The target was a toxin from Pseudomonadota, possibly a single domain of it.

Target sequence: MLELLVRPRARRDLKEIWRYTVQQWGAAQADQYLYDLDREIQELLKFPELGTPYEHVRAGYRRLHVKRHLVFYRRDGQRLEIVRVLHDAMDVKSHL

Starting minibinder sequence: MSFRDLSDEQLDALLAEAEESEAAFRQTPGSRYTLYDYMKFVIAGDERGLSDDEVDEAWRRLA

Computed backbone of the complex, before any changes:
């Protein structure tokens, strides 16, 4: 059973997702979206190989596509770290 | 420009933004609370104007 760690930048990503989804769809839909993201992350703790390898960009990284977001994570022994949660249609200029 | 148009170098730069060593949230085996629970708590604190540090301090008392 893996320990889950969430980096501060990923927490900020999740807060931004909440704000955006509330604005677009309202609180009930935003809540469901956040819950669904968590459920998929809980599945990663059982099956850390669910995501696709991302080695060509960063060694040891994987990504899992959940709804409209990509969950970037890495495994370090018995720990699974969520590094970033990025929109699959993200505008690079807006985030740099 | 969308995520699908990003070069490998641009993607690496986005991931590099998260190179902090300390976790904001931990869930150990057997924990009562999940990331969903934590994020709902964080969101509630944020809506009340609490800083991340204030929210995390309050969370430690809860957990």
């Amino acid at each position: 059973m893996l320990e889950l760690l969430v980096r501060p930048r990923a927490r900020r990503d999740l807060k931004e997702i909440w704000r955006y989804t509330v604005q677009q769809w309202g609180a009930a839909q935003a809540d469901q979206y956040l819950y669904d993201l968590d459920r998929e992350i809980q599945e990663l703790l059982k099956f850390p190989e669910l995501g696709t390898p991302y080695e060509h960009v960063r060694a040891g990284y994987r990504r899992l596509h959940v709804k409209r977001h990509l969950v970037f994570y890495r495994r370090d022994g018995q720990r699974l770290e969520i590094v970033r949660v990025l929109h699959d249609a993200m505008d690079v200029k807006s985030h740099l | 420009m969308s995520f699908r148009d990003l070069s490998d170098e641009q993607l690496d730069a986005l991931l590099a933004e998260a190179e902090e060593s300390e976790a904001a949230f931990r869930q150990t085996p057997g924990s009562r609370y999940t990331l969903y629970d934590y994020m709902k708590f964080v969101i509630a604190g944020d809506e009340r104007g609490l800083s991340d540090d204030e929210v995390d301090e309050a969370w430690r008392r809860l957990a």

All structures and outcomes here were computed predictions, not laboratory measurements.

Trial 1 introduced Y36R, which performed about as well as the starting design in silico. Tyr36, in the binder's second helix, had lain against target Leu34, Tyr35 and Asp38 and hydrogen-bonded to Asp31. Arginine kept much of that packing and formed a salt bridge with Asp31, but pairing the charges brought no evident benefit. The starting sequence remained the working design.

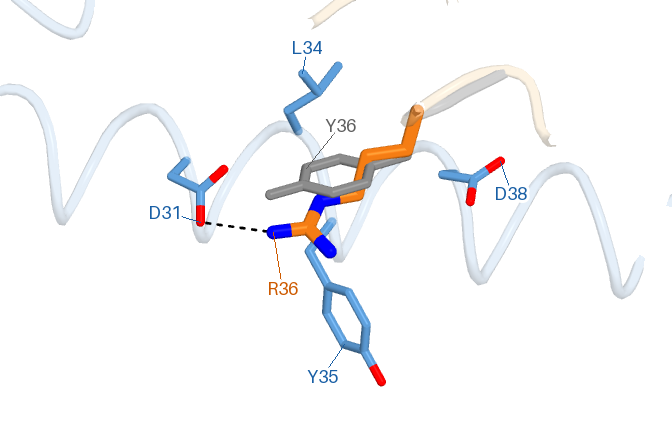
Y36R, with the old side chain in gray, the new one in orange, and target Asp31, Leu34, Tyr35 and Asp38 in blue. Throughout, dashed lines are the polar contacts of just the one model drawn; the text follows the consensus of the predictions, so the two can differ.

In trial 2, L35A also matched the working design and was not kept. Binder Leu35, in the same helix, had touched target Val6 and Leu14. Alanine lost both contacts, while its backbone made a hydrogen bond to target Asp38. A large hydrophobic side chain was apparently not essential here.

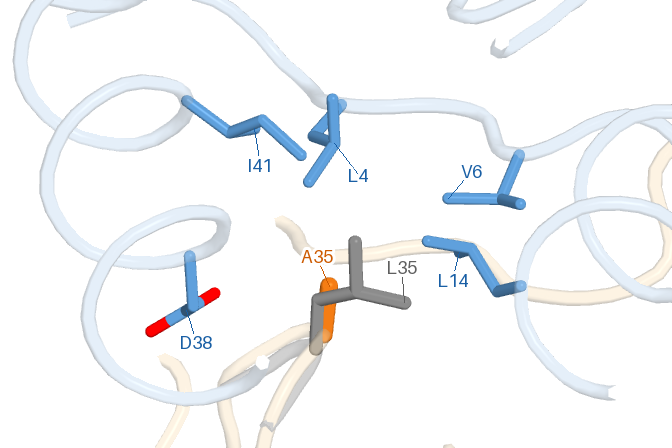
L35A among target Leu4, Val6, Leu14, Asp38 and Ile41.

L15I, in trial 3, made no appreciable difference and was set aside. From the binder's first helix, Leu15 had reached target Tyr54, Arg58, Tyr61, Phe72 and Arg84. Isoleucine, which branches closer to the backbone, retained only Arg58 and Tyr61. New contacts, including those between binder Glu19 and target Tyr61, may have compensated.

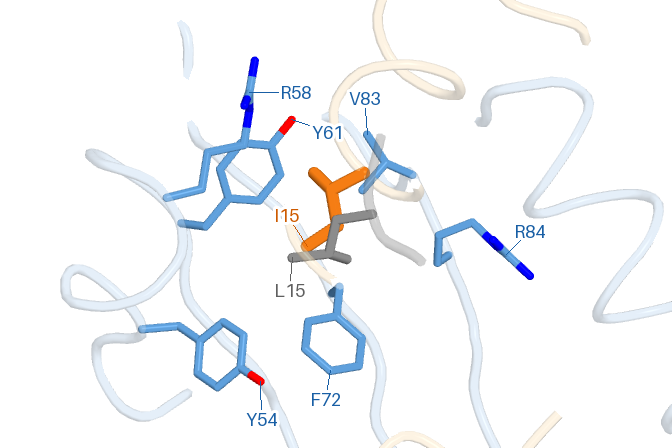
L15I beside target Tyr54, Arg58, Tyr61, Phe72 and Arg84.

Trial 4, E17Y/T28R, underperformed the working design in silico. Glu17, in the binder's first helix, had formed salt bridges with target Arg9 and Arg84, and binder loop residue Thr28 had rested on target Glu3. Neither replacement held a lasting contact. Lost charge pairing and lost loop packing were both plausible causes, and the pair was dropped.

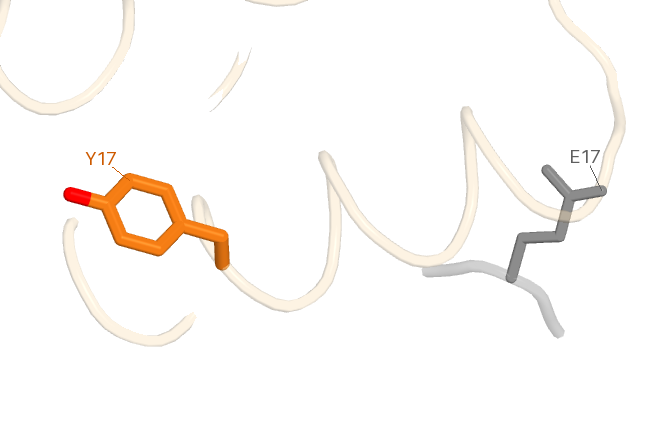
E17Y, with the old binder laid onto the new pose and no target residue close enough to draw.

With Y36F, trial 5 outperformed the working design in silico and replaced it. Removing the hydroxyl cost the hydrogen bond to target Asp31, but the ring stayed against target Leu34, Tyr35 and Asp38. Since arginine had not helped either, this site seemed to favor nonpolar packing over a polar link to Asp31. More distant changes may also have mattered: binder Glu19 engaged target Tyr61 and Arg74, while binder Glu17 lost its bridge to target Arg84.

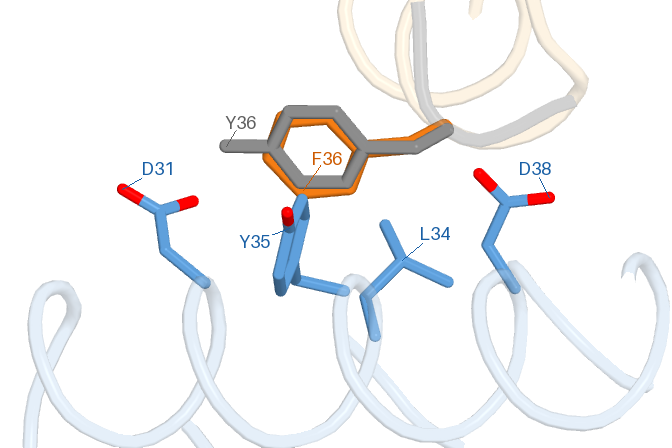
Y36F against target Asp31, Leu34, Tyr35 and Asp38.

Trial 6 tried L35K, which underperformed by a wide margin and was discarded. Leucine had sat against target Val6 and Leu14, whereas the lysine variant could not be placed reliably on the target, leaving no new contacts to interpret. Given that alanine had been tolerated, the likely problem was the cost of putting a charge into a hydrophobic patch.

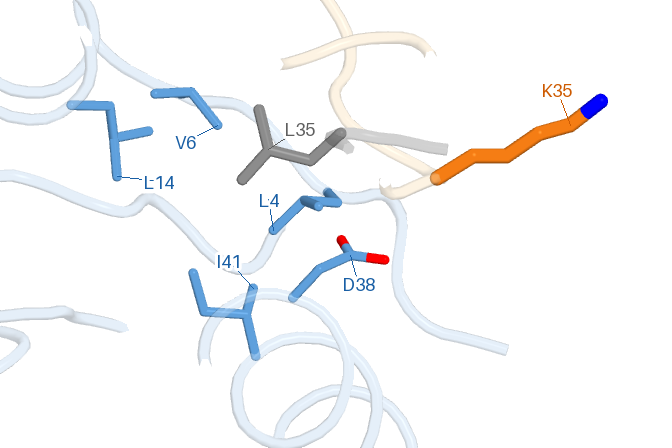
L35K with target Leu4, Val6, Leu14, Asp38 and Ile41.

In trial 7, L15R came out about level with the working design and was not adopted. Arginine only grazed target Arg58, giving up the leucine's packing on Tyr61, Phe72 and Arg84. The binder shifted, and its Asp8, Leu11 and Asp12 lost contacts too. The contacts did not explain why this cost so little.

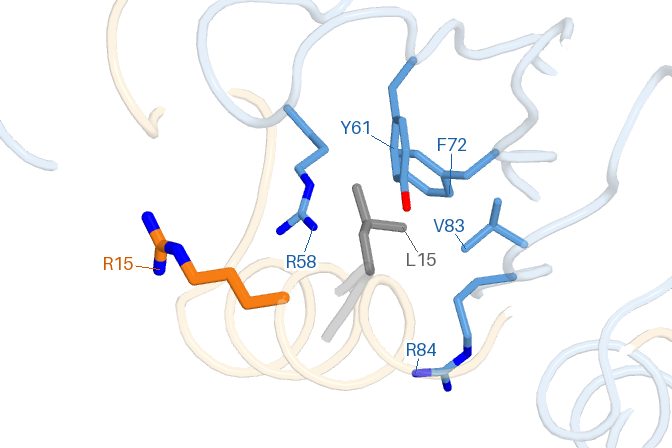
L15R near target Arg58, Tyr61, Phe72, Val83 and Arg84.

The A23P/V42Y pair of trial 8 outperformed the working design in silico, and both mutations were carried forward alongside Y36F. Binder Pro23, just before the strand, touched target Leu5 as alanine had. Binder Tyr42, in the second helix, lay on target Arg11 and Lys15 as valine had. Proline may have stiffened the approach to the strand, and a ring may have covered the long basic side chains better, but neither mutation was tested alone.

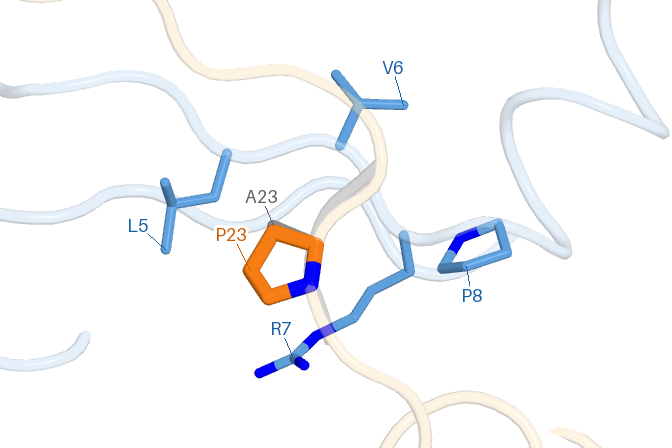
A23P alongside target Leu5, Val6, Arg7 and Pro8.

Trial 9 combined A16F/F36A and underperformed, so neither was kept. In the binder's first helix, Phe16 settled against target Arg58, which alanine had scarcely reached. Binder Ala36 retained target Tyr35 and Asp38 but lost Asp31 and Leu34. This was consistent with useful packing by a large side chain at position 36, although Phe16 could have carried its own penalty.

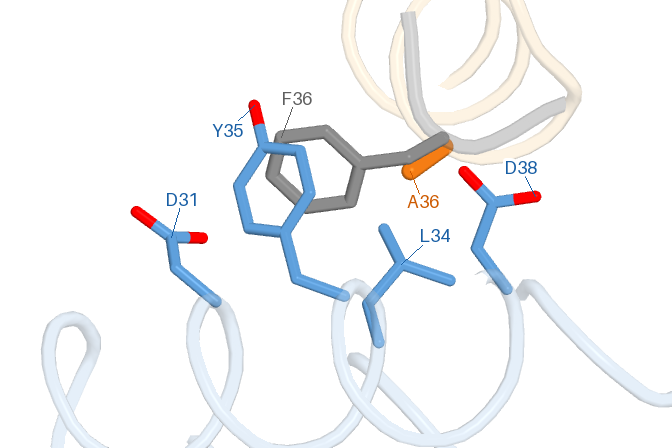
F36A facing target Asp31, Leu34, Tyr35 and Asp38.

M39F/E47P, in trial 10, underperformed severely in silico and was rejected. Binder Met39 had fitted among target Arg11, Leu14, Lys15 and Leu34, whereas the stiffer phenylalanine touched only Trp18 and Leu34. At binder position 47, proline lost the glutamate's contact with target Trp18. A poorly fitting ring, a proline disturbing the second helix, or both could have been responsible.

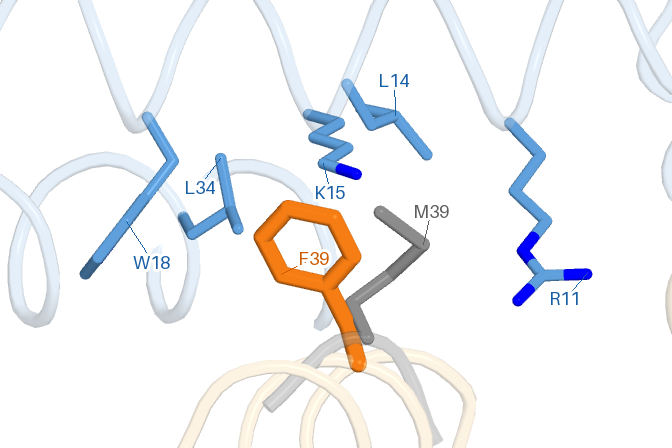
M39F among target Arg11, Leu14, Lys15, Trp18 and Leu34.

Trial 11, D12A, was on a par with the working design, which stayed as it was. The binder's first helix gave up a salt bridge to target Arg58, and the alanine touched target Val57 instead. That bridge seemed dispensable, perhaps because binder Glu19 now packed against Arg58.

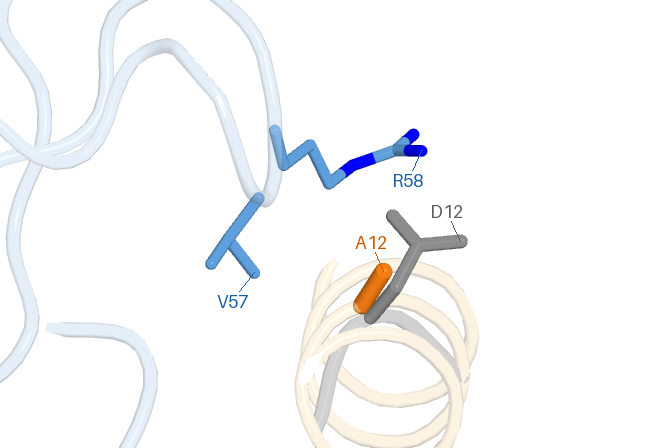
D12A next to target Val57 and Arg58.

In trial 12, A24V outperformed the working design in silico and was incorporated. This binder strand residue kept its backbone hydrogen bond to target Val6 and its packing against target Pro8 and Arg11. With the partners unchanged, the gain probably came from valine filling the space more fully or from its preference for strand geometry. Binder Glu19 also gained a backbone hydrogen bond to target Arg7.

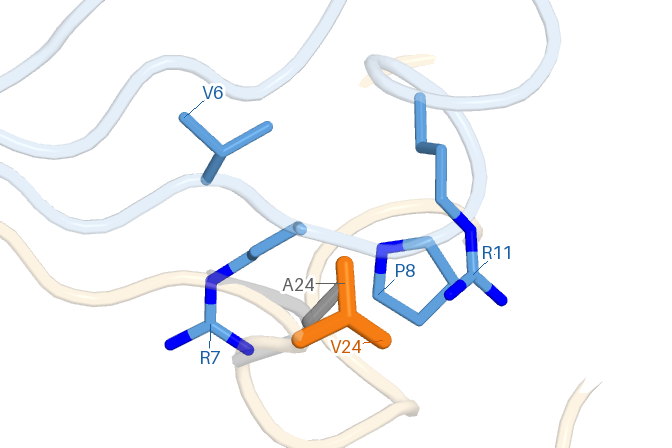
A24V beside target Val6, Arg7, Pro8 and Arg11.

Trial 13 brought in F3W/T28Y, which underperformed and was not retained. Phe3, in the binder's N-terminal loop, had nestled against target Tyr54, Leu70 and Phe72, but tryptophan found no stable contact. Binder Tyr28 touched target Glu3 just as threonine had. The larger indole may not have suited the hydrophobic patch, though its effect could not be separated from that of Tyr28.

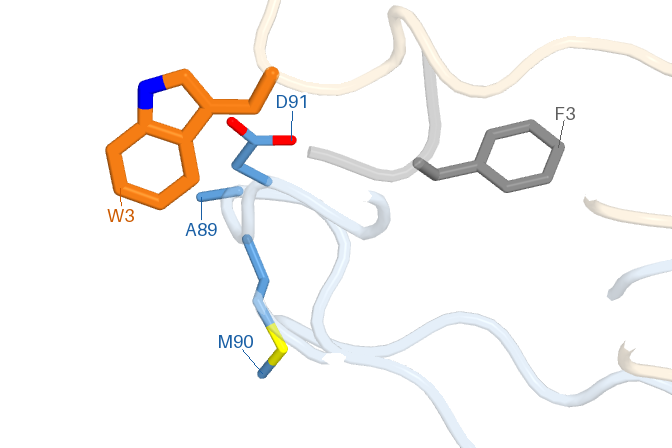
F3W near target Ala89, Met90 and Asp91, with the old binder laid onto the new pose.

F25Y left performance essentially unchanged in trial 14 and was passed over. With either ring, this binder strand residue packed against target Val6 and paired with its backbone. The added hydroxyl found no evident partner.

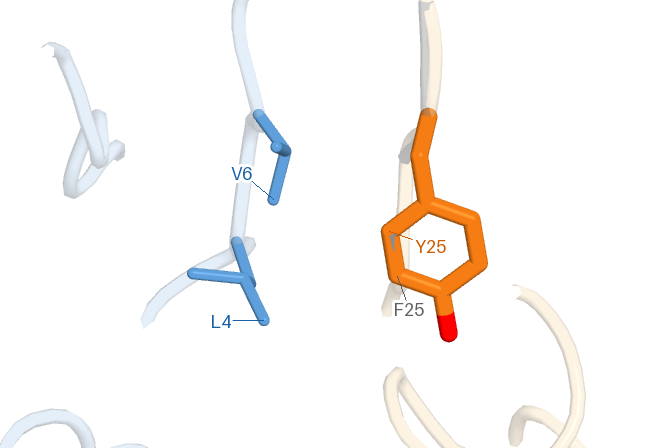
F25Y beside target Leu4 and Val6.

In trial 15, Y42F roughly equaled the working design, and tyrosine stayed. Phenylalanine still lay against target Arg11 but no longer touched Lys15. This suggested that neither the hydroxyl nor that contact with Lys15 contributed much.

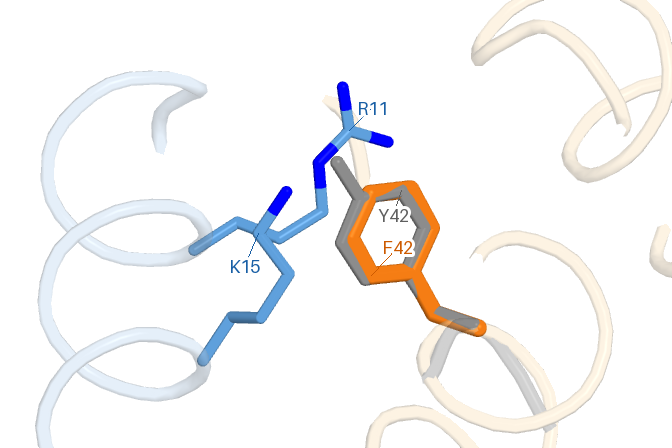
Y42F with target Arg11 and Lys15.

Trial 16, Y42L/D56Y, underperformed heavily in silico and was dropped. Binder Leu42 still touched target Arg11 and Lys15. In the binder's third helix, however, Asp56 had formed a salt bridge with Arg11, which Tyr56 merely brushed, and binder Met39 lost contact with that arginine too. The pair may have upset the arrangement around Arg11, but neither mutation's share was isolated.

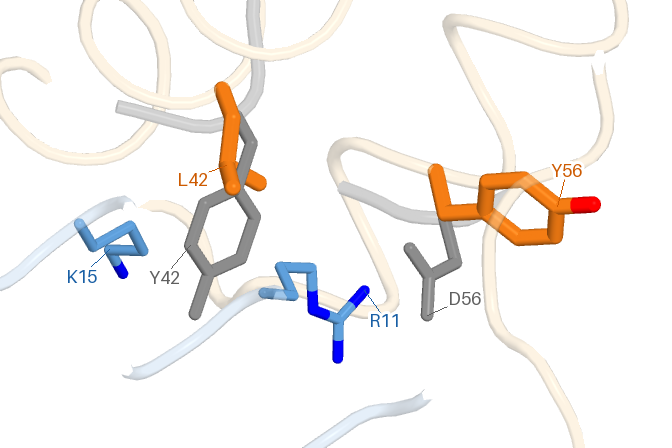
Y42L/D56Y around target Arg11 and Lys15.

With L14E, trial 17 performed much like the working design, and the mutation was not kept. Leu14, in the binder's first helix, had hardly reached target Arg84 and Leu86. Glutamate formed salt bridges with target Arg9 and Arg84, but the cost of stripping water from the charges may have offset the pairing.

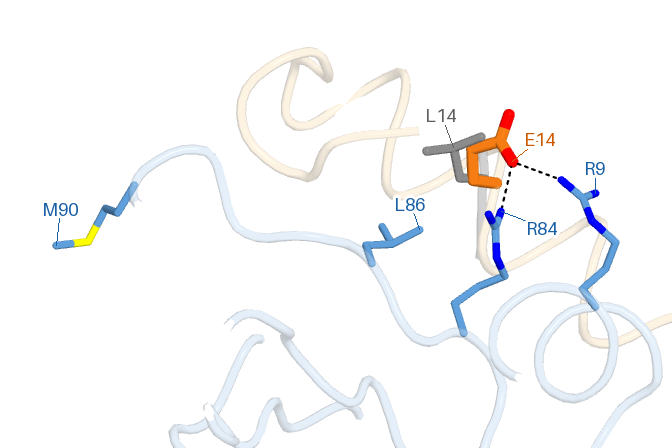
L14E near target Arg9, Arg84, Leu86 and Met90.

V24A/F36Y, in trial 18, reversed two accepted mutations and underperformed in silico. Binder Ala24 kept the valine's partners, and binder Tyr36 regained its hydrogen bond to target Asp31. The result agreed with the earlier single mutations, again suggesting that nonpolar packing mattered more than this polar contact. Val24 and Phe36 stayed.

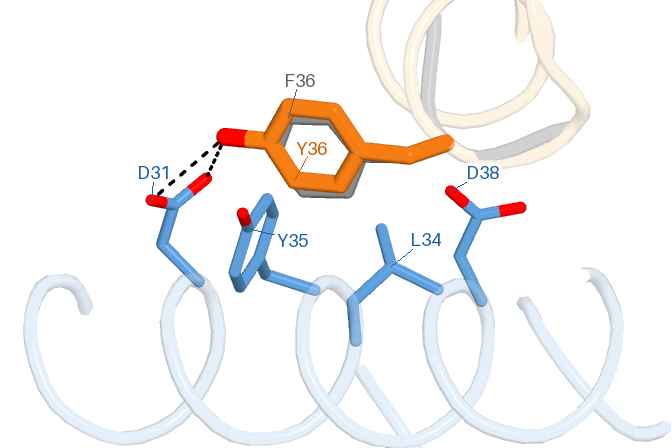
F36Y against target Asp31, Leu34, Tyr35 and Asp38.

Trial 19 tested E19D, which underperformed the working design and was rejected. From the binder's first helix, Glu19 had bridged target Arg58 and Arg74, both packed against and hydrogen-bonded to Tyr61, and made a backbone hydrogen bond to Arg7. Aspartate kept only the Arg58 bridge and the Tyr61 hydrogen bond. As the charge was unchanged, a side chain one methylene shorter probably could not span the site.

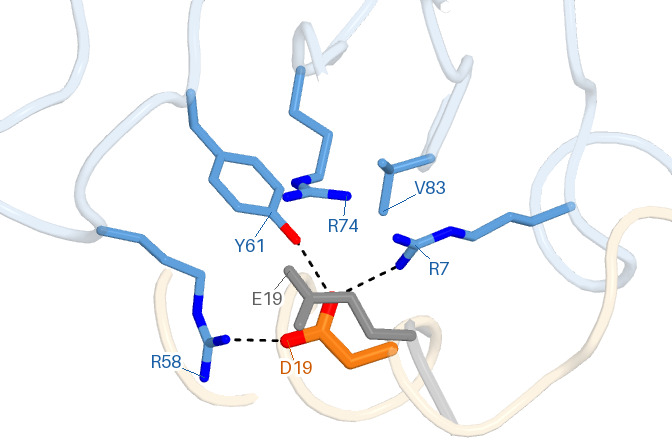
E19D among target Arg7, Arg58, Tyr61, Arg74 and Val83.

The best design overall was the one from trial 12, carrying A23P/A24V/Y36F/V42Y. It far outperformed the starting design in silico, and its interface was predicted with confidence.

Final sequence: MSFRDLSDEQLDALLAEAEESEPVFRQTPGSRYTLFDYMKFYIAGDERGLSDDEVDEAWRRLA

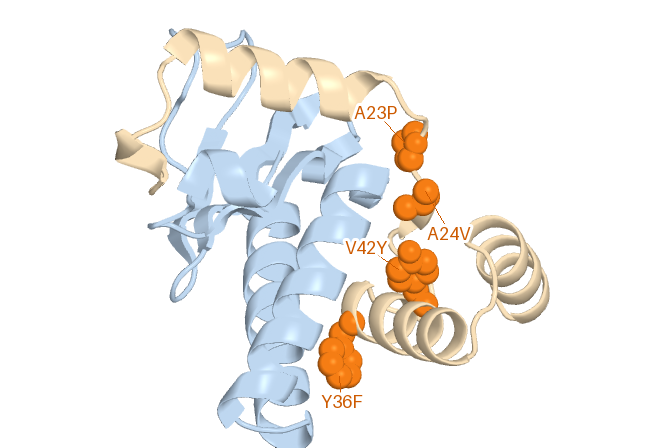
The final complex, with the target in pale blue, the binder in pale orange and the side chains of A23P/A24V/Y36F/V42Y as orange spheres.

Taken together, the predictions favored a binder that paired a short strand with the backbone of target Leu4 and Val6 and flanked it with helices. Along that strand, valine was preferred to alanine at binder position 24, and either phenylalanine or tyrosine served at 25. Binder Pro23 and Tyr42 were favored as a pair, with phenylalanine an adequate substitute at 42.

On the second helix, the predictions favored phenylalanine at 36, against target Leu34 and Tyr35, and a nonpolar residue, even a small one, at 35. The best design also surrounded target Arg11 with the binder's Tyr38, flexible Met39 and acidic Asp52 and Asp56. On the first helix, position 19 called for the reach of glutamate toward target Arg58 and Arg74, whereas positions 12, 14 and 15 tolerated the changes tried.

The clearest things to avoid, by these predictions, were lysine at binder position 35 and a shorter acid at 19. Replacing binder Phe3, Glu17, Met39 or Asp56, or putting proline in the second helix, also looked risky, though that evidence came only from paired mutations. New salt bridges from positions 14 and 36 brought no predicted gain; the improvements came from modest changes to side chains already in contact with the target.